# Mutating a helical minibinder against a rubrerythrin domain

The target is a rubrerythrin diiron-binding domain-containing protein from Planctomycetota, or possibly one domain of it. The site is a largely helical surface on which hydrophobic patches alternate with charged side chains, and the binder is a 92-residue minibinder with three helices.

Target sequence: MEKQIKDLGERIKELEKVIEVLIVIIPKEEATYKFYQDLAKFTKHEGARRMFIKVANQELSHKDMLEMELKRLQQEIEKLKSTGK

Starting binder: DEIDEDPVKPVLPYERSEEIFIAILKIIFAHPPNGSKIAKILRELLDLFKKYAKQLRKLQKNKTYEEFVKELMEIAEEHSQQKSVILKKLVN

Co-folded model of the target and the binder:
């Protein structure tokens, strides 16, 4: 009982730290998306332009995946807090 | 040629923002979470971001526009694919 309550608190702290990292990464993924969009605008070579557009879309997908994971972790923390009370 | 300037023009501001981003992540990871699967995966992302910043810094300024763009394209594709692999672990 006492060990399980302590382990629950440690799990919540771990998830909160992960969320801190995600909150920093997510805006960077959007900035990276915009960076590749800008490269596509300035690139005269058509093959390179298509590749930068492709990579830009991949970065947007990465941002969406991280946002989904952030939401999932926030829900998990709320669930764990509920259980502990 | 006629409107092209420095082939590093779009990369240089981004490289500086990447270094700042890495510095922020290092501060957050100074006290990393326990060795959970998620924490390990995010550590892999940090290492990938460091590698990418190094690759951007090494791009040579004295290349032709086409050579510069080709190298940047290869770095961008590799980095994006490697990030996809790491992030797939995170969702699963």
């Amino acid at each position: 009982m006492e060990k399980q309550i302590k382990d629950l608190g440690e799990r919540i702290k771990e998830l909160e730290k992960v969320i801190e990292v995600l909150i920093v990464i997510i805006p960077k993924e959007e900035a990276t998306y915009k960076f590749y969009q800008d490269l596509a605008k300035f690139t005269k070579h058509e093959g390179a332009r298509r590749m930068f557009i492709k990579v830009a879309n991949q970065e947007l997908s990465h941002k969406d995946m991280l946002e989904m994971e952030l939401k999932r972790l926030q829900q998990e923390i709320e669930k764990l807090k509920s259980t502990g009370k | 040629d006629e409107i092209d300037e420095d082939p590093v023009k779009p990369v240089l501001p981004y490289e500086r923002s990447e270094e700042i981003f890495i510095a922020i992540l290092k501060i957050i990871f100074a006290h990393p979470p326990n060795g959970s699967k998620i924490a390990k995966i995010l550590r892999e992302l940090l290492d990938l971001f460091k590698k990418y910043a190094k690759q951007l810094r090494k791009l040579q300024k004295n290349k032709t526009y086409e050579e510069f763009v080709k190298e940047l394209m290869e770095i961008a594709e590799e980095h994006s694919q490697q990030k996809s692999v790491i992030l797939k672990k995170l969702v699963n």

All structures and binding changes here are computed predictions, not experimental observations.

At the start, binder helix 1 runs along the target from L39 and F35 past K28 to V21. Helix 2 meets target V18, V21 and I25, while helix 3 crosses target M51 and F52 to reach E59 and H62. Mutations always refer to the binder, and each mutant is compared with the baseline, the best design so far.

## F29D and L45V

This mutant is predicted to bind more weakly. Binder F29 rests against target V21 and L45 grazes target I25, whereas neither replacement keeps a steady contact. The salt bridge from binder E18 to target K28 also goes. A carboxylate beside a hydrophobic patch is a plausible culprit, though its effect is not isolated. The starting design remains the baseline.

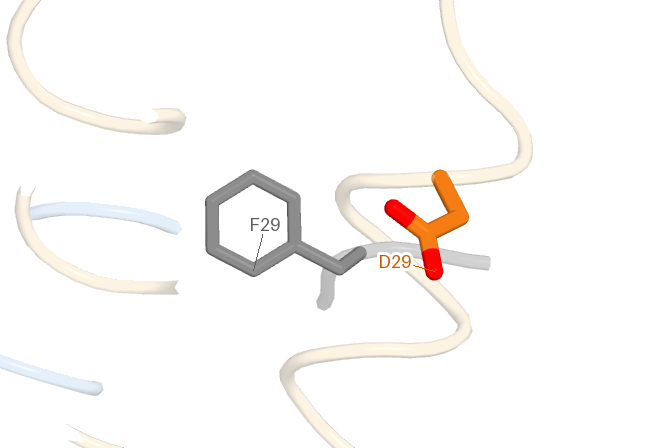
F29D, with the old binder overlaid on the new pose, the old side chain gray and the new orange; target residues would be blue, but none is close enough to draw. The close-ups each come from a single predicted structure, whose polar contacts are dashed; the description keeps to bonds found in a majority of the models.

## P7L and E66S

The prediction here is tighter binding. In helix 1, P7 has no steady partner, but leucine reaches target L39 and T43. Binder position 66 stays out of contact, although its neighbor Y65 gains hydrogen bonds to target T43 and the H45 backbone. Burying more hydrophobic surface may explain the gain. Both mutations enter the baseline.

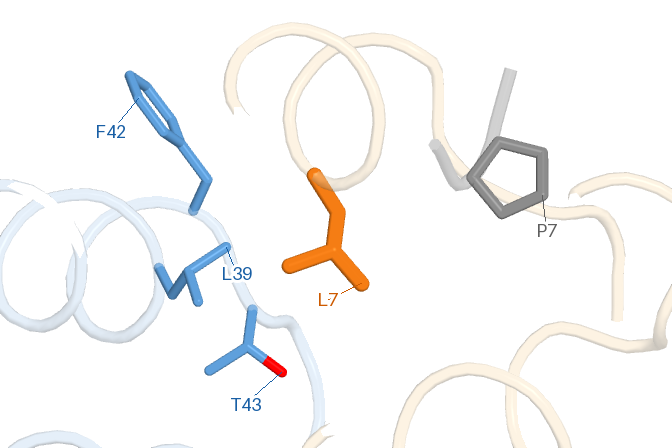
P7L near target L39, F42 and T43, with the old binder overlaid on the new pose.

## P10F and F49M

Together these are predicted to weaken binding. Binder P10 touches target F35, and phenylalanine extends that to D38, L39 and F42. In helix 2, position 49 merely trades a glancing contact with target E29 for one with K28. Binder D6 and L7 lose target F42 and T43, respectively, so the ring may crowd its neighbors, or F49M may cost internal packing. Neither is kept.

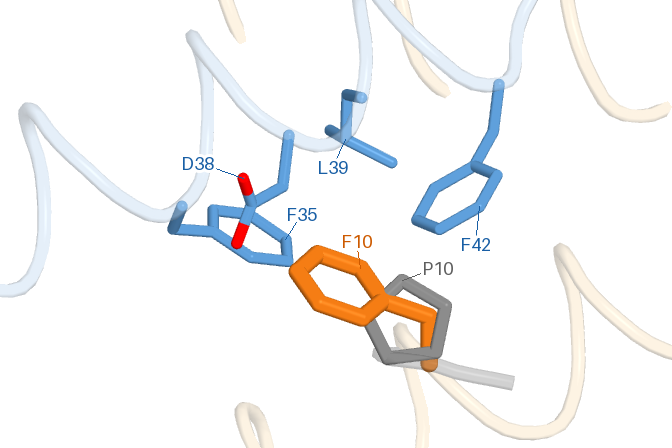
P10F beside target F35, D38, L39 and F42.

## P10L and Q81N

Predicted binding tightens with this pair. Binder L10 gives up target F35 for D38, L39 and F42, and L7 now meets F42 too. In helix 3, N81 hydrogen-bonds to target Q58, where glutamine had no steady contact. Phenylalanine reached the same patch as leucine, so any advantage probably lies in fit, though the accompanying mutations differ. This becomes the baseline.

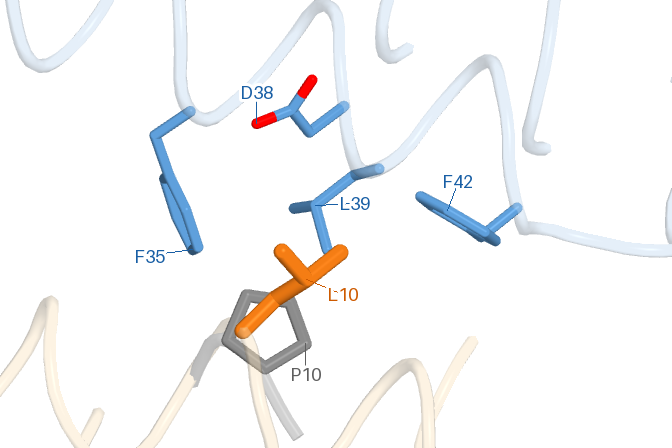
P10L with target F35, D38, L39 and F42.

## L45V and V69I

Predicted binding is essentially unchanged. Binder V69 only brushes target T43 and A48, while isoleucine sits against A48 and F52. The shorter V45, meanwhile, withdraws from target I25, so a gain and a loss may cancel. That L45V is tolerated here points toward F29D as the earlier liability. The baseline stays.

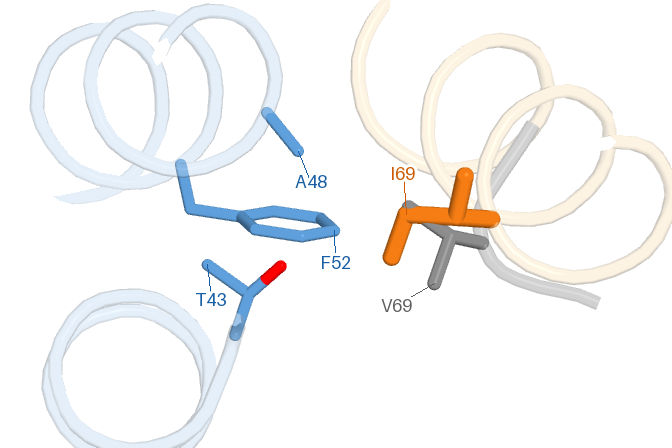
V69I among target T43, A48 and F52.

## E77P and V91L

This mutant is predicted to bind far more weakly, and it cannot be placed reliably on the target. In the baseline, binder E77 lies against target M51 and pairs with K54, while V91, in the terminal loop, touches target M65 and E69. Proline inside helix 3 removes a backbone hydrogen-bond donor and could kink it, making E77P the likelier cause. Both are discarded.

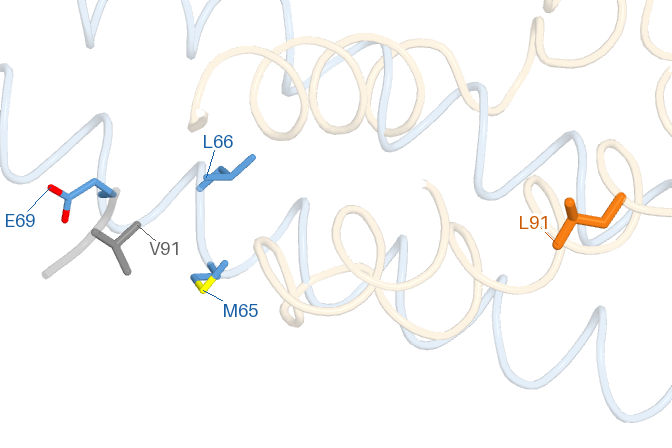
V91L near target M65, L66 and E69, with the mutant overlaid on the baseline pose.

## A76R and S84H

Much weaker binding is predicted. Binder A76 nestles against target Y36, and S84 hydrogen-bonds to target H62. The mutant docks differently, with R76 forming salt bridges to target E29 and E59 and H84 against target F35. The larger side chains probably cannot fit where helix 3 approaches closely, and the new salt bridges do not compensate. The baseline is retained.

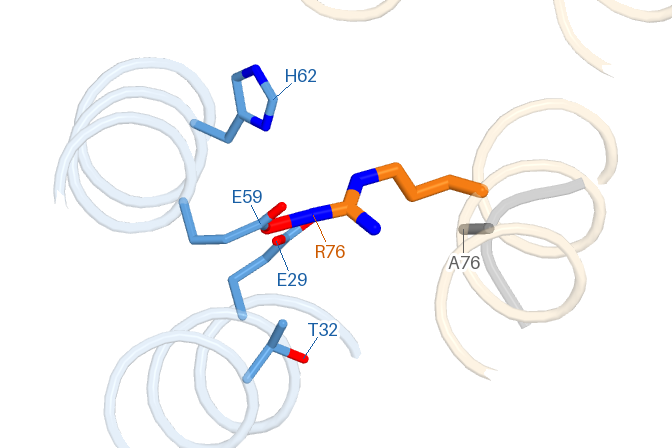
A76R with target E29, T32, E59 and H62, the old binder overlaid on the new pose.

## P33Y and K83Y

The pair is predicted to weaken binding sharply, leaving no dependable pose. In the baseline, binder P33 touches target E14 from a loop, and K83 lies against target H62 while forming salt bridges with E29 and E59. Tyrosine brings bulk without charge to that acidic spot, and losing the proline may loosen the loop. Neither goes forward.

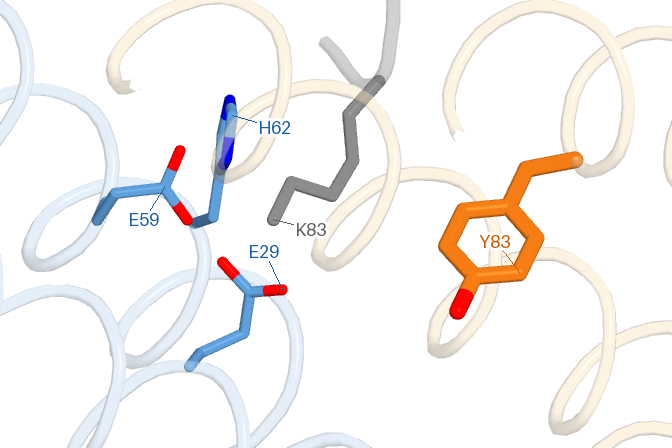
K83Y near target E29, E59 and H62, with the mutant overlaid on the baseline pose.

## D6K, I38L and Y65D

This triple mutant is predicted to bind more tightly. In helix 2, position 38 keeps target V18 and exchanges E14 for K17. Binder D65 hydrogen-bonds to target H45, replacing the tyrosine's bonds to T43 and the K44 backbone. Binder K6 has less contact with target F42 than the aspartate did, but L7 regains target L39 and T43. The contacts single out no one cause. All three join the baseline.

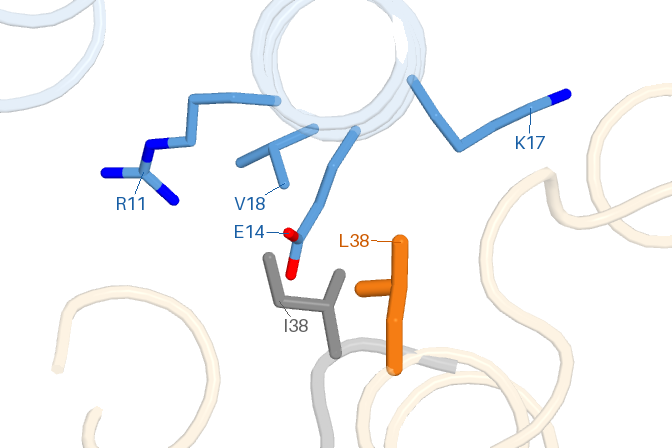
I38L with target R11, E14, K17 and V18.

## Y14M and L87F

Little changes in predicted binding. Binder M14 still covers target T32 and F35 but loses the tyrosine's hydrogen bond to T32. In helix 3, L87 touches target H62 and L66, and phenylalanine adds I25, E29 and M65. The broader contact brings no net benefit, perhaps because binder S80 and K83 lose some packing. The baseline holds.

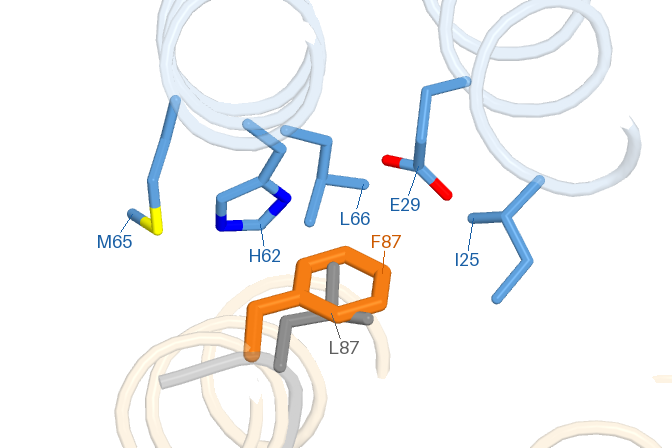
L87F against target I25, E29, H62, M65 and L66.

## I28L and P32V

These two are predicted to tighten binding. Late in helix 1, I28 touches target E20 and V24, with a backbone hydrogen bond to K17. Leucine lies instead across target V21 and V24, and binder L38 also reaches V21. Better coverage of these valines is a reasonable explanation, although loop position 32, out of contact before and after, could act indirectly. Both are carried forward.

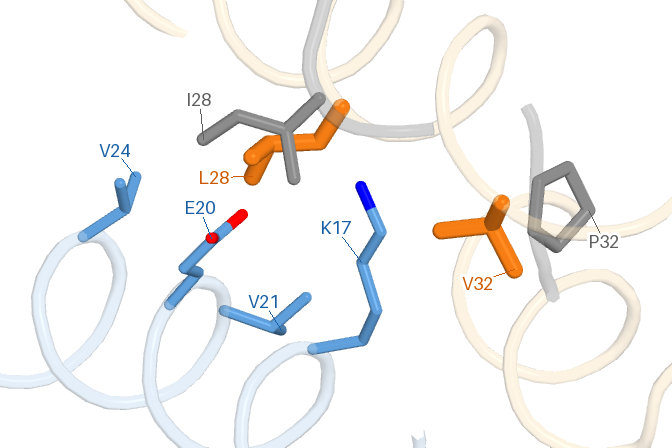
I28L and P32V, with target K17, E20, V21 and V24.

## L7F, L38F and K83Y

Predicted binding falls steeply. Both phenylalanines keep the leucines' partners: target L39, F42 and T43 for position 7, and K17, V18 and V21 for position 38. Binder Y83 hydrogen-bonds to target E29 but loses the lysine's salt bridges, while binder S80 and N81 lose hydrogen bonds to target E59 and Q58. K83Y now features in two large losses, suggesting that its ring disturbs this polar network. The mutant is dropped.

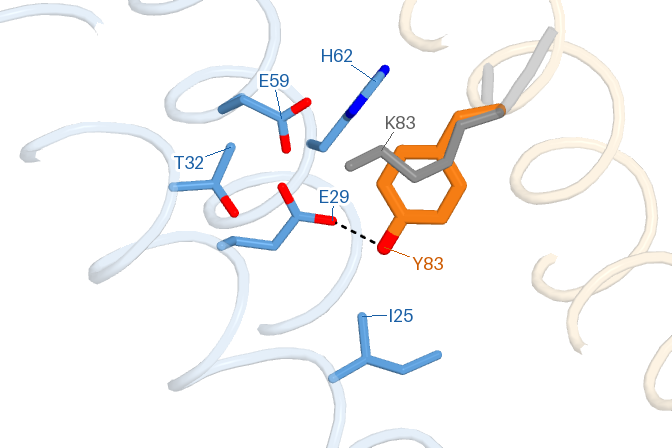
K83Y among target I25, E29, T32, E59 and H62.

## S17L, K83G and N92L

This mutant is predicted to bind about as well as the baseline, which stays. Binder position 17 shifts from grazing target K28 to grazing A31, and the terminal residue loses its faint contacts with target E69 and R72. Binder G83 forfeits both salt bridges and only brushes target H62. Unless new contacts from binder F21 and L25 compensate, that charge is dispensable, and tyrosine's problem is more likely bulk.

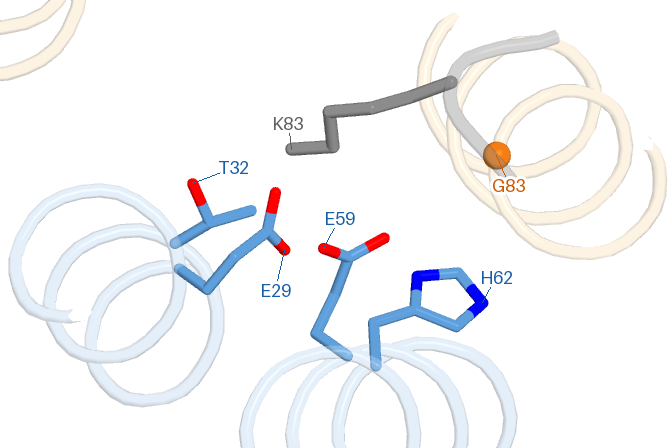
K83G with target E29, T32, E59 and H62.

## F21M and L72K

Far weaker binding is predicted for this pair. In helix 1, position 21 keeps target K28 but swaps I25 for V24. In helix 3, L72 sits against target L39 and F52, whereas lysine lies between F35 and F52. Burying a charge among hydrophobic residues is probably costly, and losing the ring at 21 may add to it. Neither is adopted.

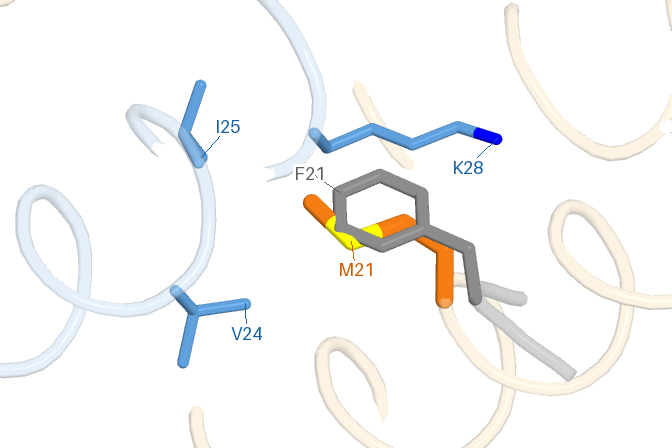
F21M beside target V24, I25 and K28.

## Y14Q, L72V and L87F

Predicted binding stays roughly level. Binder Q14 keeps target F35 but loses T32, and F87 adds target M65 to the leucine's partners. Binder V72 releases target L39 while holding F52. Tolerance of a smaller hydrophobic residue here fits the idea that lysine's charge was the difficulty. The baseline is unchanged.

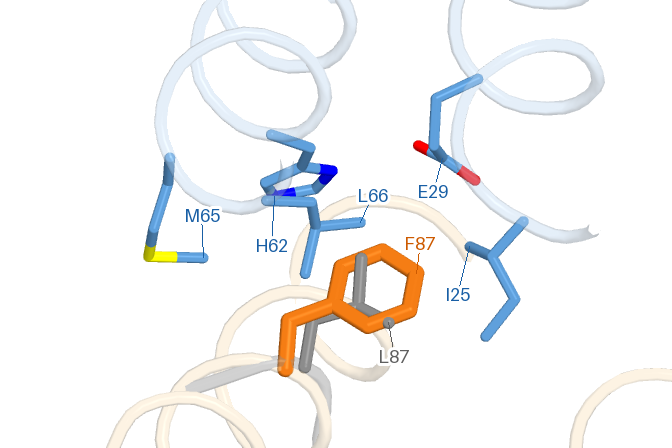
L87F with target I25, E29, H62, M65 and L66.

## Y14S and L42M

Neither tighter nor weaker binding is predicted. Binder S14 still touches target F35 without the hydrogen bond to T32, and M42 in helix 2 meets target V21 just as leucine does. With methionine, glutamine and serine all tolerated at 14, the tyrosine seems to contribute little. The baseline stands.

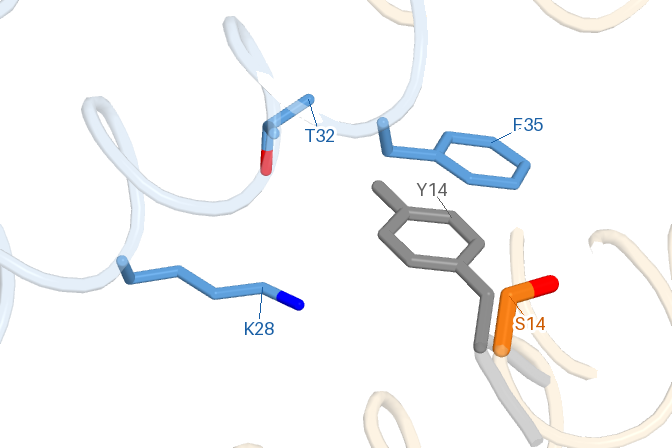
Y14S near target K28, T32 and F35.

## E18D, L42F and E77H

The mutant is predicted to bind more weakly. Binder D18 preserves the salt bridge to target K28, while H77 keeps target M51 but loses the bridge to K54. Binder F42 leaves target V21 for V18, L22 and I25, and binder L38 loses target K17 and V21. The ring may be displacing helix 2. None of the three is kept.

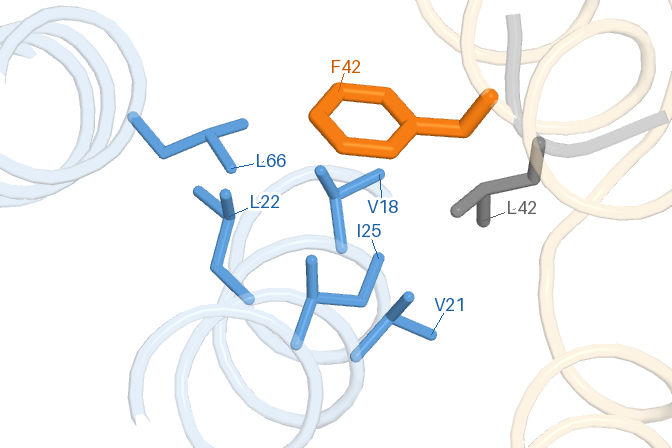
L42F with target V18, V21, L22, I25 and L66, the old binder overlaid on the new pose.

## F49Y and E77Y

Predicted binding is much the same, so the baseline remains. Binder position 49 stays peripheral, skimming target E29 as well as K28. Binder Y77 keeps target M51 without the salt bridge to K54. That bridge therefore looks expendable, and its loss is unlikely to explain the proline or histidine mutants' results.

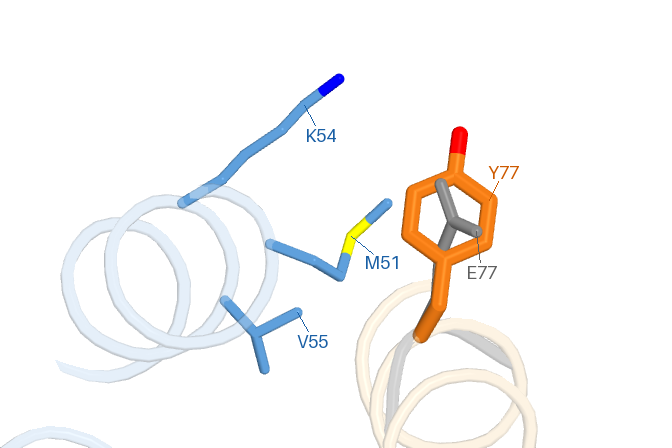
E77Y beside target M51, K54 and V55.

## The resulting design

The best design carries D6K, P7L, P10L, I28L, P32V, I38L, Y65D, E66S and Q81N. It is predicted to bind far more tightly than the start, with a confidently modelled interface.

Final binder: DEIDEKLVKLVLPYERSEEIFIAILKILFAHVPNGSKLAKILRELLDLFKKYAKQLRKLQKNKTDSEFVKELMEIAEEHSNQKSVILKKLVN

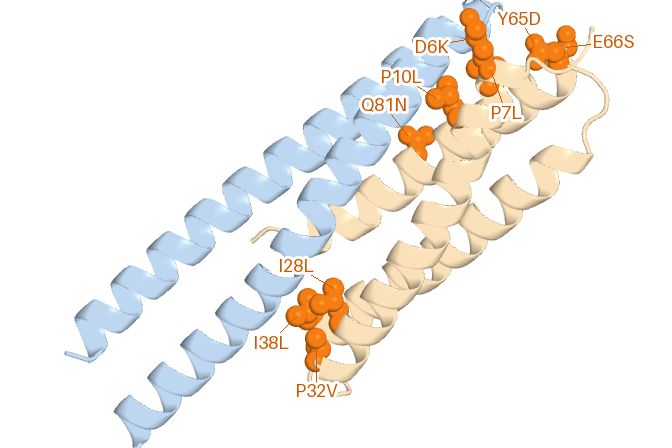
The whole final complex, with the target pale blue, the binder pale orange and side chains that differ from the start as orange spheres.

## What this target wants

The predictions favor medium-sized aliphatic side chains on two hydrophobic patches: binder L7 and L10 over target L39 and F42, and binder L28, L38 and L42 around target V21. Between them, binder F21 covers target I25 and K28, and binder L72 and M73 cover target F52, with valine tolerated at 72.

Along helix 3, they favor small residues at 76 and 84, facing target Y36 and H62, and short polar ones at 65, 80 and 81 for target H45, E59 and Q58. Binder positions 14 and 87 are permissive, and the salt bridges from 77 and 83 appear optional.

Since mutations always come in groups, individual blame is inferred. Still, the predictions argue against charge at binder positions 29 or 72, proline within helix 3, bulk at 76, 83 or 84, and phenylalanine in place of the leucines on the two patches, even where the ring reaches more of the target.